Mutating a nanobody against a methyl-accepting chemotaxis protein

The target, a methyl-accepting chemotaxis protein from Lactobacillaceae, presents a largely helical site where methionines and isoleucines lie among polar and charged residues. A binder must cover the nonpolar side chains without leaving their neighbours short of hydrogen bonds. All structures and outcomes here are computer predictions of binding, not measurements.

Target sequence: MKKNLMMVYGQTLSRTIADTEDVQKDLEPYYTKLKTAMDADKLSDLSDADFADIQSEFQDGTDRYLSYNDKLKKLQAPARFMGKHQTLKHAYDTYANACQTMTDSLNVKEHTVDTKKFAQAEADQNEAMDRIIRLIQTIMSTNA

Starting nanobody: EVQLVESGGGLVQAGGSLRLSCVASGIDIKRSSLAWYRQPPGNERDWVATILGRYATYADSVKGRFTVSRDNAKNTLYLQMNSLEPEDTATYYCWDLVYRIWGQGTLVTVSS

Folding the sequences together gives this model.
């Protein structure tokens, strides 16, 4: 099978989504624990260790997303997709930075969450991920 | 060598349901990006659905009626088709987005 720019590009996009999914899966139990406590107004029920673990895992996950963001920034797109690739990079940058904002909303010392910042970050993550998926689907389905 | 083999097509009455399978070999479906396409008789292939990791997207004409899913243990992609309409009649193909390889297709006929 002969490799070309489109095949390398598609492999990288597919890998980015798979790697992003791996981080989401790793974070899911910590997100669920935090969100359940937040929604029940029971953040005070989380121990010092629980809160620290959640913050640490969120930061580790954010750092992984930021590394994938850097990879997309360096990735060469085929000419016909240069415009869509710029939009994709912007969407992923928004996603990764929203994850950092969510991480930053946690106050481990006080056992509190800036709930407005958290909610905005959550909305930004969801919106950005939808755009990322739709863009990649469009790019990879062209000339099918 | 990457190969995709569709199955599960057949004749079904309008309003019915059918589940298509796409068995993959030479790739690990757990981390693959795959799509379903369909070719109505005498027409071009139309995009139906894509799965990128766990994220599924659908053509407007099938949204809410069709669902893609994976069984990693069987290395198989599924297309669950509910509330079938005569307009869904087509040969259905599995497509690998990266290797750009088609399966041989499976025929779905929806009768009035």
């Amino acid at each position: 099978m002969k490799k070309n720019l489109m095949m390398v590009y598609g492999q990288t996009l597919s890998r980015t989504i798979a790697d992003t999914e791996d981080v989401q899966k790793d974070l899911e139990p910590y997100y669920t624990k935090l969100k359940t406590a937040m929604d029940a107004d029971k953040l005070s029920d989380l121990s010092d260790a629980d809160f620290a673990d959640i913050q640490s895992e969120f930061q580790d996950g954010t750092d992984r997303y930021l590394s994938y963001n850097d990879k997309l920034k360096k990735l060469q797109a085929p000419a016909r997709f240069m415009g869509k690739h710029q939009t994709l990079k912007h969407a992923y940058d928004t996603y990764a930075n929203a994850c950092q904002t969510m991480t930053d909303s946690l106050n481990v010392k006080e056992h509190t969450v800036d709930t407005k910042k958290f909610a905005q970050a959550e909305a930004d993550q969801n919106e950005a991920m939808d755009r990322i998926i739709r863009l990649i689907q469009t790019i990879m389905s062209t000339n099918a | 060598e990457v190969q995709l083999v569709e199955s599960g097509g057949g004749l079904v009455q309008a309003g019915g349901s059918l589940r298509l399978s796409c068995v993959a070999s030479g790739i690990d479906i757990k981390r693959s990006s795959l799509a379903w396409y369909r070719q109505p008789p005498g027409n071009e292939r139309d995009w139906v659905a894509t799965i990128l990791g766990r994220y599924a997207t659908y053509a407007d004409s099938v949204k809410g009626r069709f669902t893609v899913s994976r069984d990693n243990a069987k290395n198989t992609l599924y297309l669950q088709m509910n509330s079938l309409e005569p307009e869904d009649t087509a040969t259905y193909y599995c497509w690998d987005l990266v290797y750009r390889i088609w399966g041989q297709g499976t025929l779905v006929t929806v009768s009035s």

Numbering runs sequentially along each chain, not by an antibody scheme. Mutations are always in the binder, and three-letter names denote target residues unless marked otherwise. Each mutant is built on and compared with the incumbent, the best design so far.

The first mutant changes arginine 54 to tyrosine in CDR2, and leucine 97 to isoleucine and tyrosine 99 to arginine in CDR3. The old residues contact Glu21 and Gln24, Met140, and Met1, respectively. It ranks lower. No reliable binding arrangement emerges, so contacts cannot explain the loss.

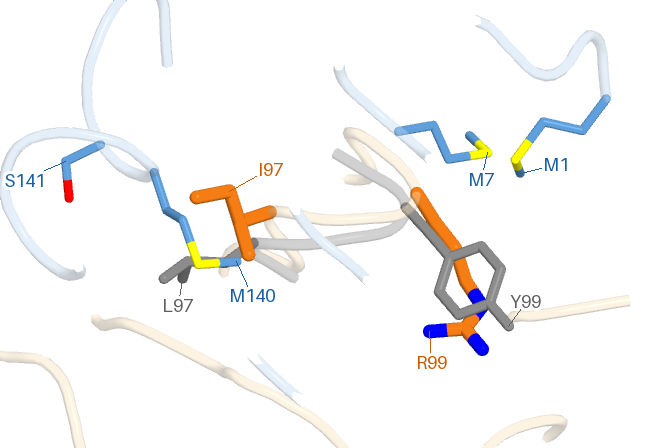
Leucine 97 to isoleucine and tyrosine 99 to arginine, overlaid on the earlier pose near Met1, Met7 and Met140, with old side chains gray, new ones orange and target residues blue. Throughout, dashed lines are the polar contacts of just the one model drawn; the description keeps to bonds found in a majority of the models.

Arginine 100 to glutamine replaces a CDR3 residue that hydrogen-bonds to the backbone of Thr142 and Asn143. The mutation is predicted to be neutral. Glutamine only grazes Asn143, suggesting that those bonds add little.

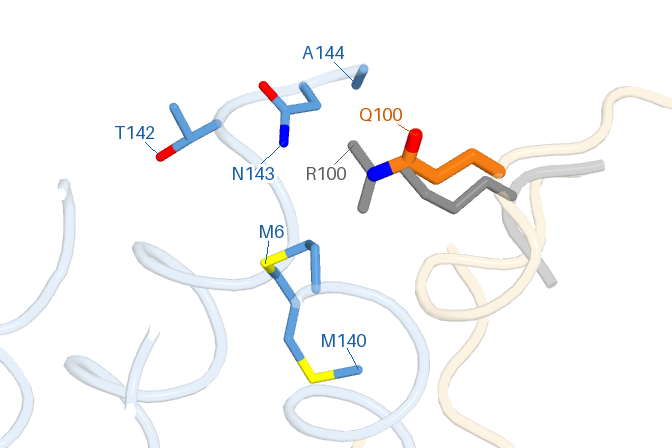
Arginine 100 to glutamine, beside Thr142, Asn143 and Ala144.

Serine 33 to alanine, in CDR1, removes a hydroxyl bonded to Ser14. Predicted affinity rises, and the mutant becomes the incumbent. Alanine rests against Met140, and binder Lys30 replaces binder Arg31 as the salt-bridge partner of Asp22. A small nonpolar group probably suits the methionine better than a hydroxyl does.

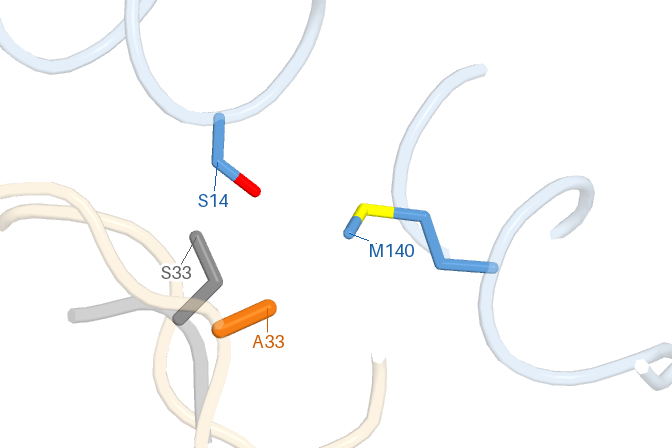
Serine 33 to alanine, with Ser14 and Met140.

The next mutant combines arginine 54 to valine, tyrosine 55 to lysine and tyrosine 99 to valine. The arginine pairs with Glu21 and Gln24, tyrosine 55 covers Ile17, Met129 and Ile133, and tyrosine 99 meets Met7 and Gln11. The result is a large predicted loss. Valine 54 holds only Glu21, the lysine reaches only Ile133, and valine 99 disengages. Losing the aromatic cover is a plausible cause, though no mutation is isolated.

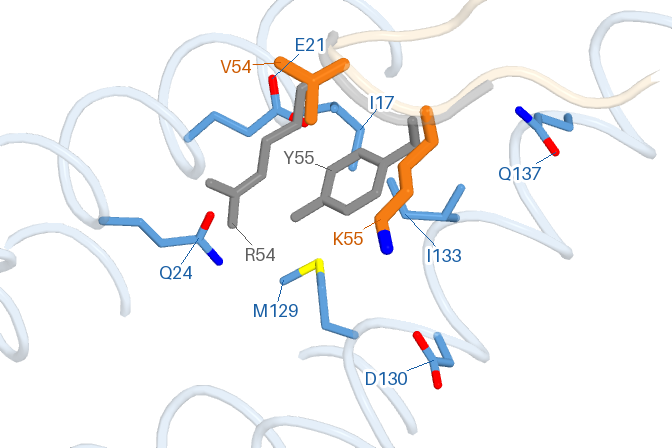
Tyrosine 55 to lysine and arginine 54 to valine, near Ile17, Glu21, Met129 and Ile133.

Arginine 31 to threonine, alanine 33 to glutamate, arginine 54 to histidine and threonine 57 to serine alter contacts with Arg15, Met140, Glu21 and Gln24, and, marginally, Gln137. This mutant ranks lower. It binds in a different modelled pose, with the glutamate at Ile17 and Gln137 and the serine at Asp130 and Ile133. A charge may fit poorly beside Met140, but the shift obscures individual effects.

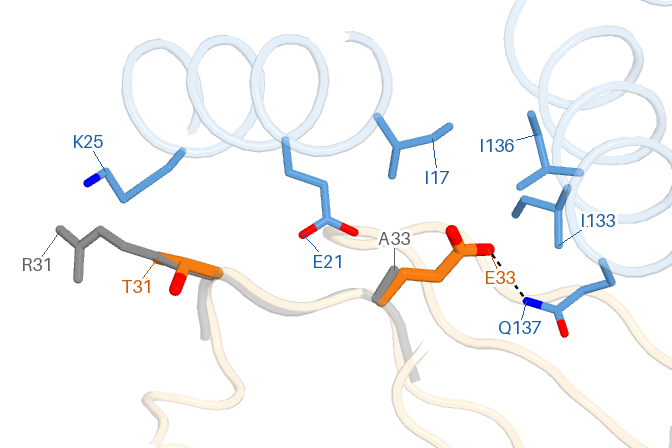
Arginine 31 to threonine and alanine 33 to glutamate, with the old binder overlaid on the new pose near Ile17, Glu21 and Gln137.

Glycine 53 to phenylalanine puts a ring where CDR2 just brushes Ile17 and Glu21. It is predicted to be deleterious. The ring meets Ser14, Ile17 and Ala18, but binder contacts with Asp22, Met140 and Gly10 disappear elsewhere. Its bulk probably displaces the neighbouring loops.

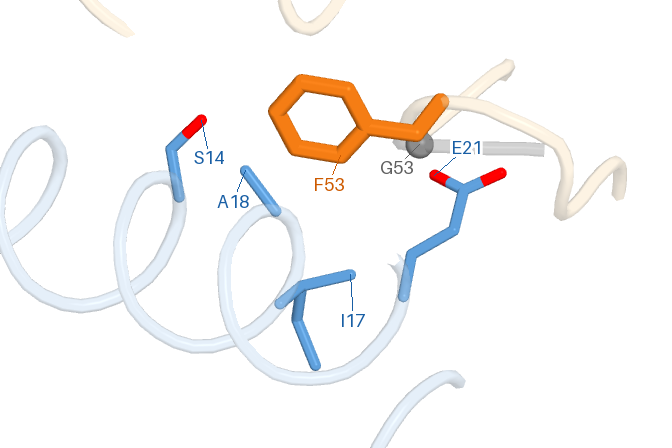
Glycine 53 to phenylalanine, with Ser14, Ile17, Ala18 and Glu21.

Leucine 97 to phenylalanine enlarges a side chain lying on Met140. Predicted affinity is essentially unchanged, and the incumbent stays. The ring also reaches Ser141 and Ala144, apparently tolerated without adding much.

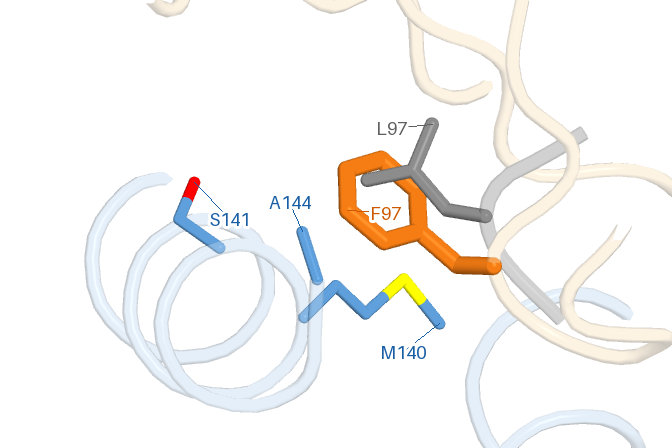
Leucine 97 to phenylalanine, with Met140, Ser141 and Ala144.

Arginine 31 to glutamate, tyrosine 55 to valine and arginine 100 to leucine replace the partners of Arg15, the patch around Ile133, and Asn143. Predicted affinity falls sharply. The complex is too uncertain to show which mutation is responsible.

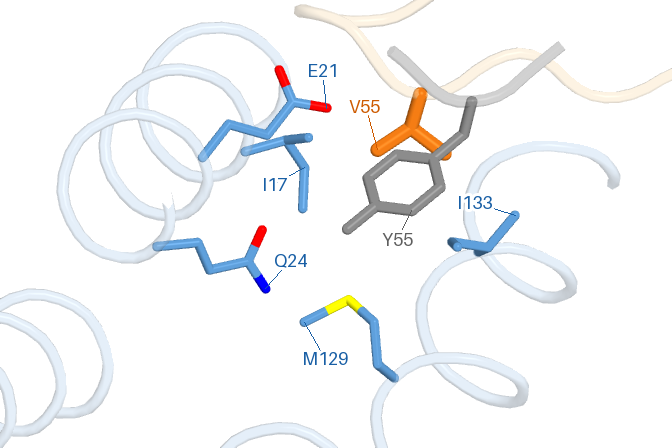
Tyrosine 55 to valine, near Ile17, Met129 and Ile133.

Arginine 100 to glycine deletes the side chain resting on Asn143. The mutant is predicted to bind more weakly. Glycine makes no lasting contact. Since glutamine is tolerated here, the cost probably lies in lost side-chain bulk or a floppier loop rather than lost charge.

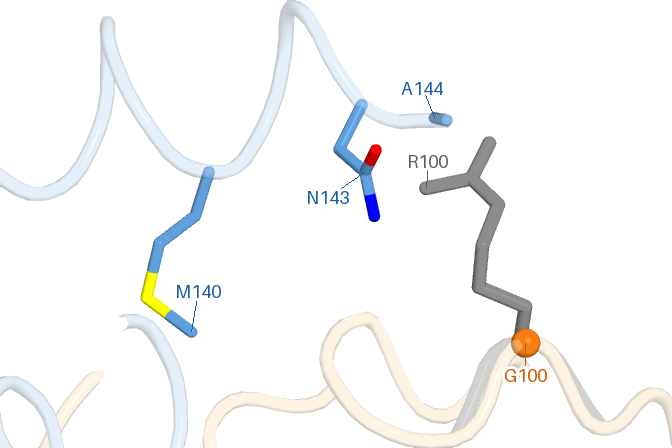
Arginine 100 to glycine, with Met140, Asn143 and Ala144.

Tyrosine 55 to arginine exchanges the ring over Ile17, Met129 and Ile133 for a cation. This is a predicted loss. Arginine forms a salt bridge with Glu21 but, of the nonpolar patch, keeps only Ile133. An exposed ion pair seems a poor substitute for aromatic packing, consistent with the lysine and valine mutants.

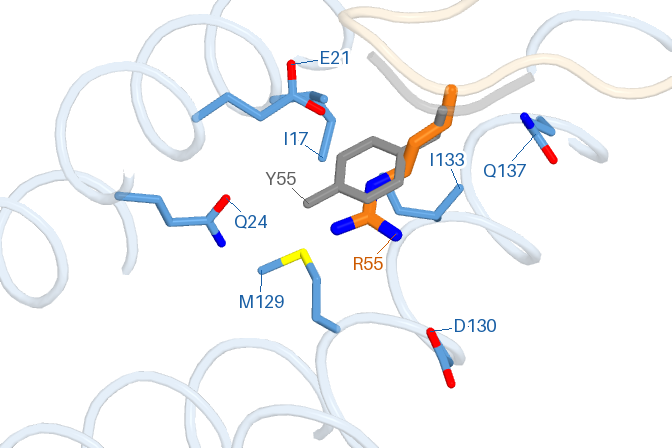
Tyrosine 55 to arginine, with Ile17, Glu21, Met129 and Ile133.

Another mutant joins arginine 31 to tyrosine, serine 32 to alanine, glycine 53 to alanine and arginine 100 to glutamine. The arginines lie on Arg15 and Asn143, while the serine skims Ser14 and the glycine skims Ile17 and Glu21. It ranks higher and is carried forward. The tyrosine covers Arg15 and Ala18 and makes a backbone hydrogen bond with Ser14. Alanine 53 settles against Ile17 and Glu21, and the glutamine bonds to the Asn143 backbone. Relieved repulsion at Arg15 and a snug methyl group could both contribute.

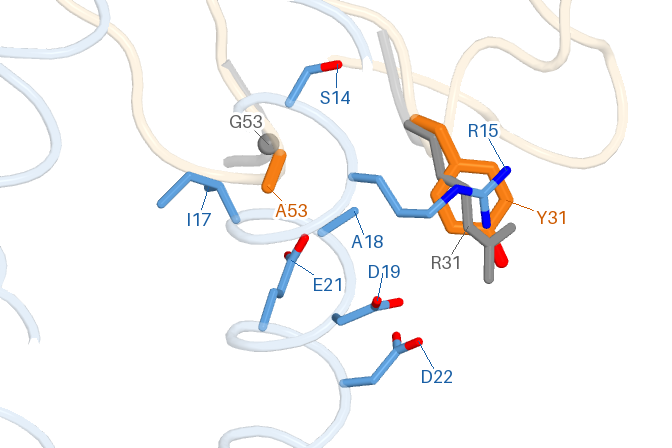
Arginine 31 to tyrosine and glycine 53 to alanine, near Ser14, Arg15, Ile17, Ala18 and Glu21.

Valine 98 to alanine trims a CDR3 residue facing Gly10 and Gln11. The mutant is predicted to bind more tightly and becomes the incumbent. Alanine keeps both contacts, while binder framework residues Tyr37 and Trp47 gain contacts with Met140, Ser141 and Ala144. The smaller group may allow a closer approach to the helix.

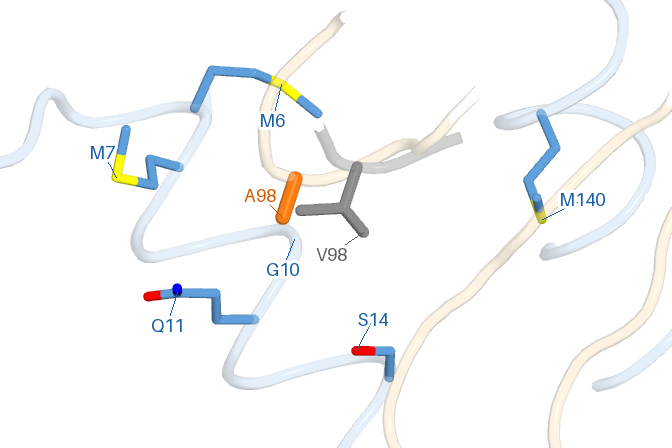
Valine 98 to alanine, with Met7, Gly10 and Gln11.

Leucine 52 to valine, alanine 56 to threonine and leucine 97 to phenylalanine come next. Leucine 52 touches Ser14, Ile17 and Ile136, the alanine has no stable partner, and leucine 97 now lies among Met6, Gly10, Ile139 and Met140. The set is predicted to be beneficial and is retained. Valine trades Ile136 for Met140, threonine grazes Gln137, and phenylalanine adds Phe81. The ring may fill this nonpolar pocket better, but it was neutral alone earlier and cannot take sole credit.

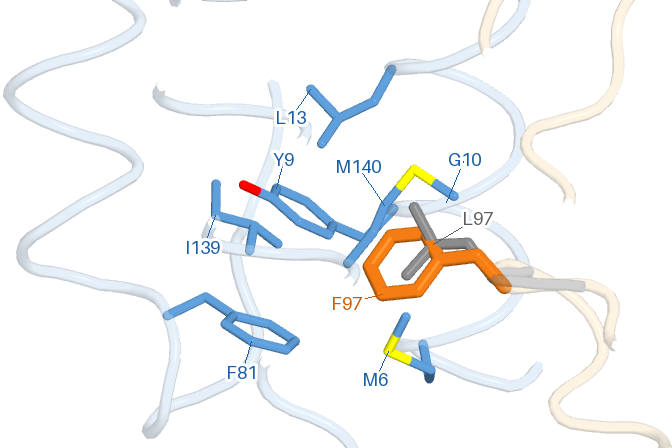
Leucine 97 to phenylalanine, among Met6, Gly10, Phe81, Ile139 and Met140.

Tyrosine 31 to asparagine, threonine 50 to lysine and alanine 53 to phenylalanine alter residues on Ser14, Arg15 and Ala18; on Met140; and on Ile17, Ala18 and Glu21. This mutant ranks far lower. Asparagine keeps only Ala18, lysine leaves Met140 for Gln137 and Ser141, and binder Arg54 loses Glu21. Renewed crowding at position 53 may compound the lost packing.

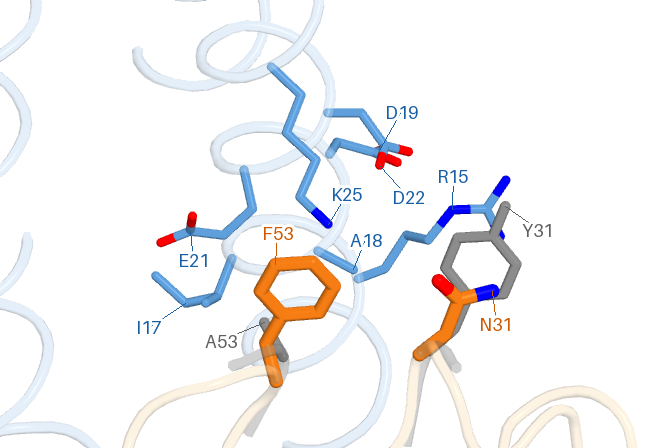
Alanine 53 to phenylalanine and tyrosine 31 to asparagine, near Arg15, Ile17, Ala18 and Glu21.

Tyrosine 31 to phenylalanine, alanine 32 to serine and arginine 54 to glycine change the ring on Arg15 and Ala18, a glancing contact with Ser14, and the partner of Glu21. The ranking is about level, so the incumbent remains. Phenylalanine reproduces the tyrosine's contacts, and glycine keeps the backbone hydrogen bond with Glu21. The tyrosine hydroxyl and arginine side chain both appear dispensable.

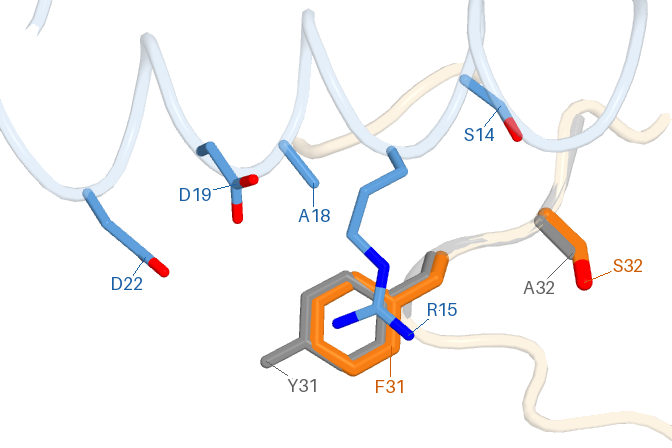
Tyrosine 31 to phenylalanine and alanine 32 to serine, near Ser14, Arg15 and Ala18.

Alanine 33 to glycine, arginine 54 to serine and threonine 57 to lysine modify contacts with Met140, Glu21 and Gln137, respectively. They give a predicted gain and are kept. Serine adds a hydrogen bond to Glu21 alongside the backbone one, lysine stays on Gln137, and glycine only brushes Ser14 and Met140. Binder Tyr37, Trp47 and Thr50 gain hydrogen bonds to Ser141, though binder Tyr55 leaves Gln24 and Met129. The binder may seat more closely, but the contributions are not separable.

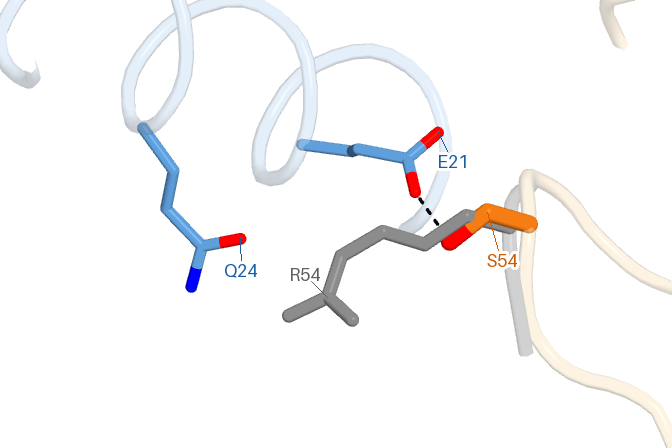
Arginine 54 to serine, with Glu21 and Gln24.

This mutant is the best overall, ranking far above the starting nanobody with a confidently predicted interface.

Final sequence: EVQLVESGGGLVQAGGSLRLSCVASGIDIKYAGLAWYRQPPGNERDWVATIVASYTKYADSVKGRFTVSRDNAKNTLYLQMNSLEPEDTATYYCWDFAYQIWGQGTLVTVSS

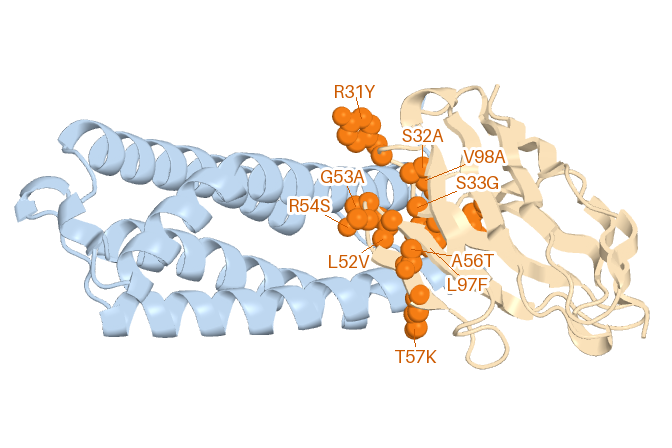
The final complex, with the target pale blue, the binder pale orange and side chains that differ from the start as orange spheres.

The predictions favor a binder that combines aromatic cover with small residues where it approaches the helices closely. They favor a ring at position 31 over Arg15 and Ala18, tyrosine at 55 over Ile17 and Ile133, and leucine or phenylalanine at 97 beside Met140. Alanine suits 53 and 98, and alanine or glycine suits 33. Around these, the best design pairs binder Lys30 with Asp22, binder Ser54 with Glu21, binder Tyr99 with Met7 and Gln11, and framework and CDR2 hydrogen-bond donors with Ser141. Position 100 accepts glutamine or arginine. The predictions disfavor a bulky ring at 53, a charge in place of the tyrosine at 55 and glycine at 100, and, less certainly, charges at 33 or 50 beside Met140.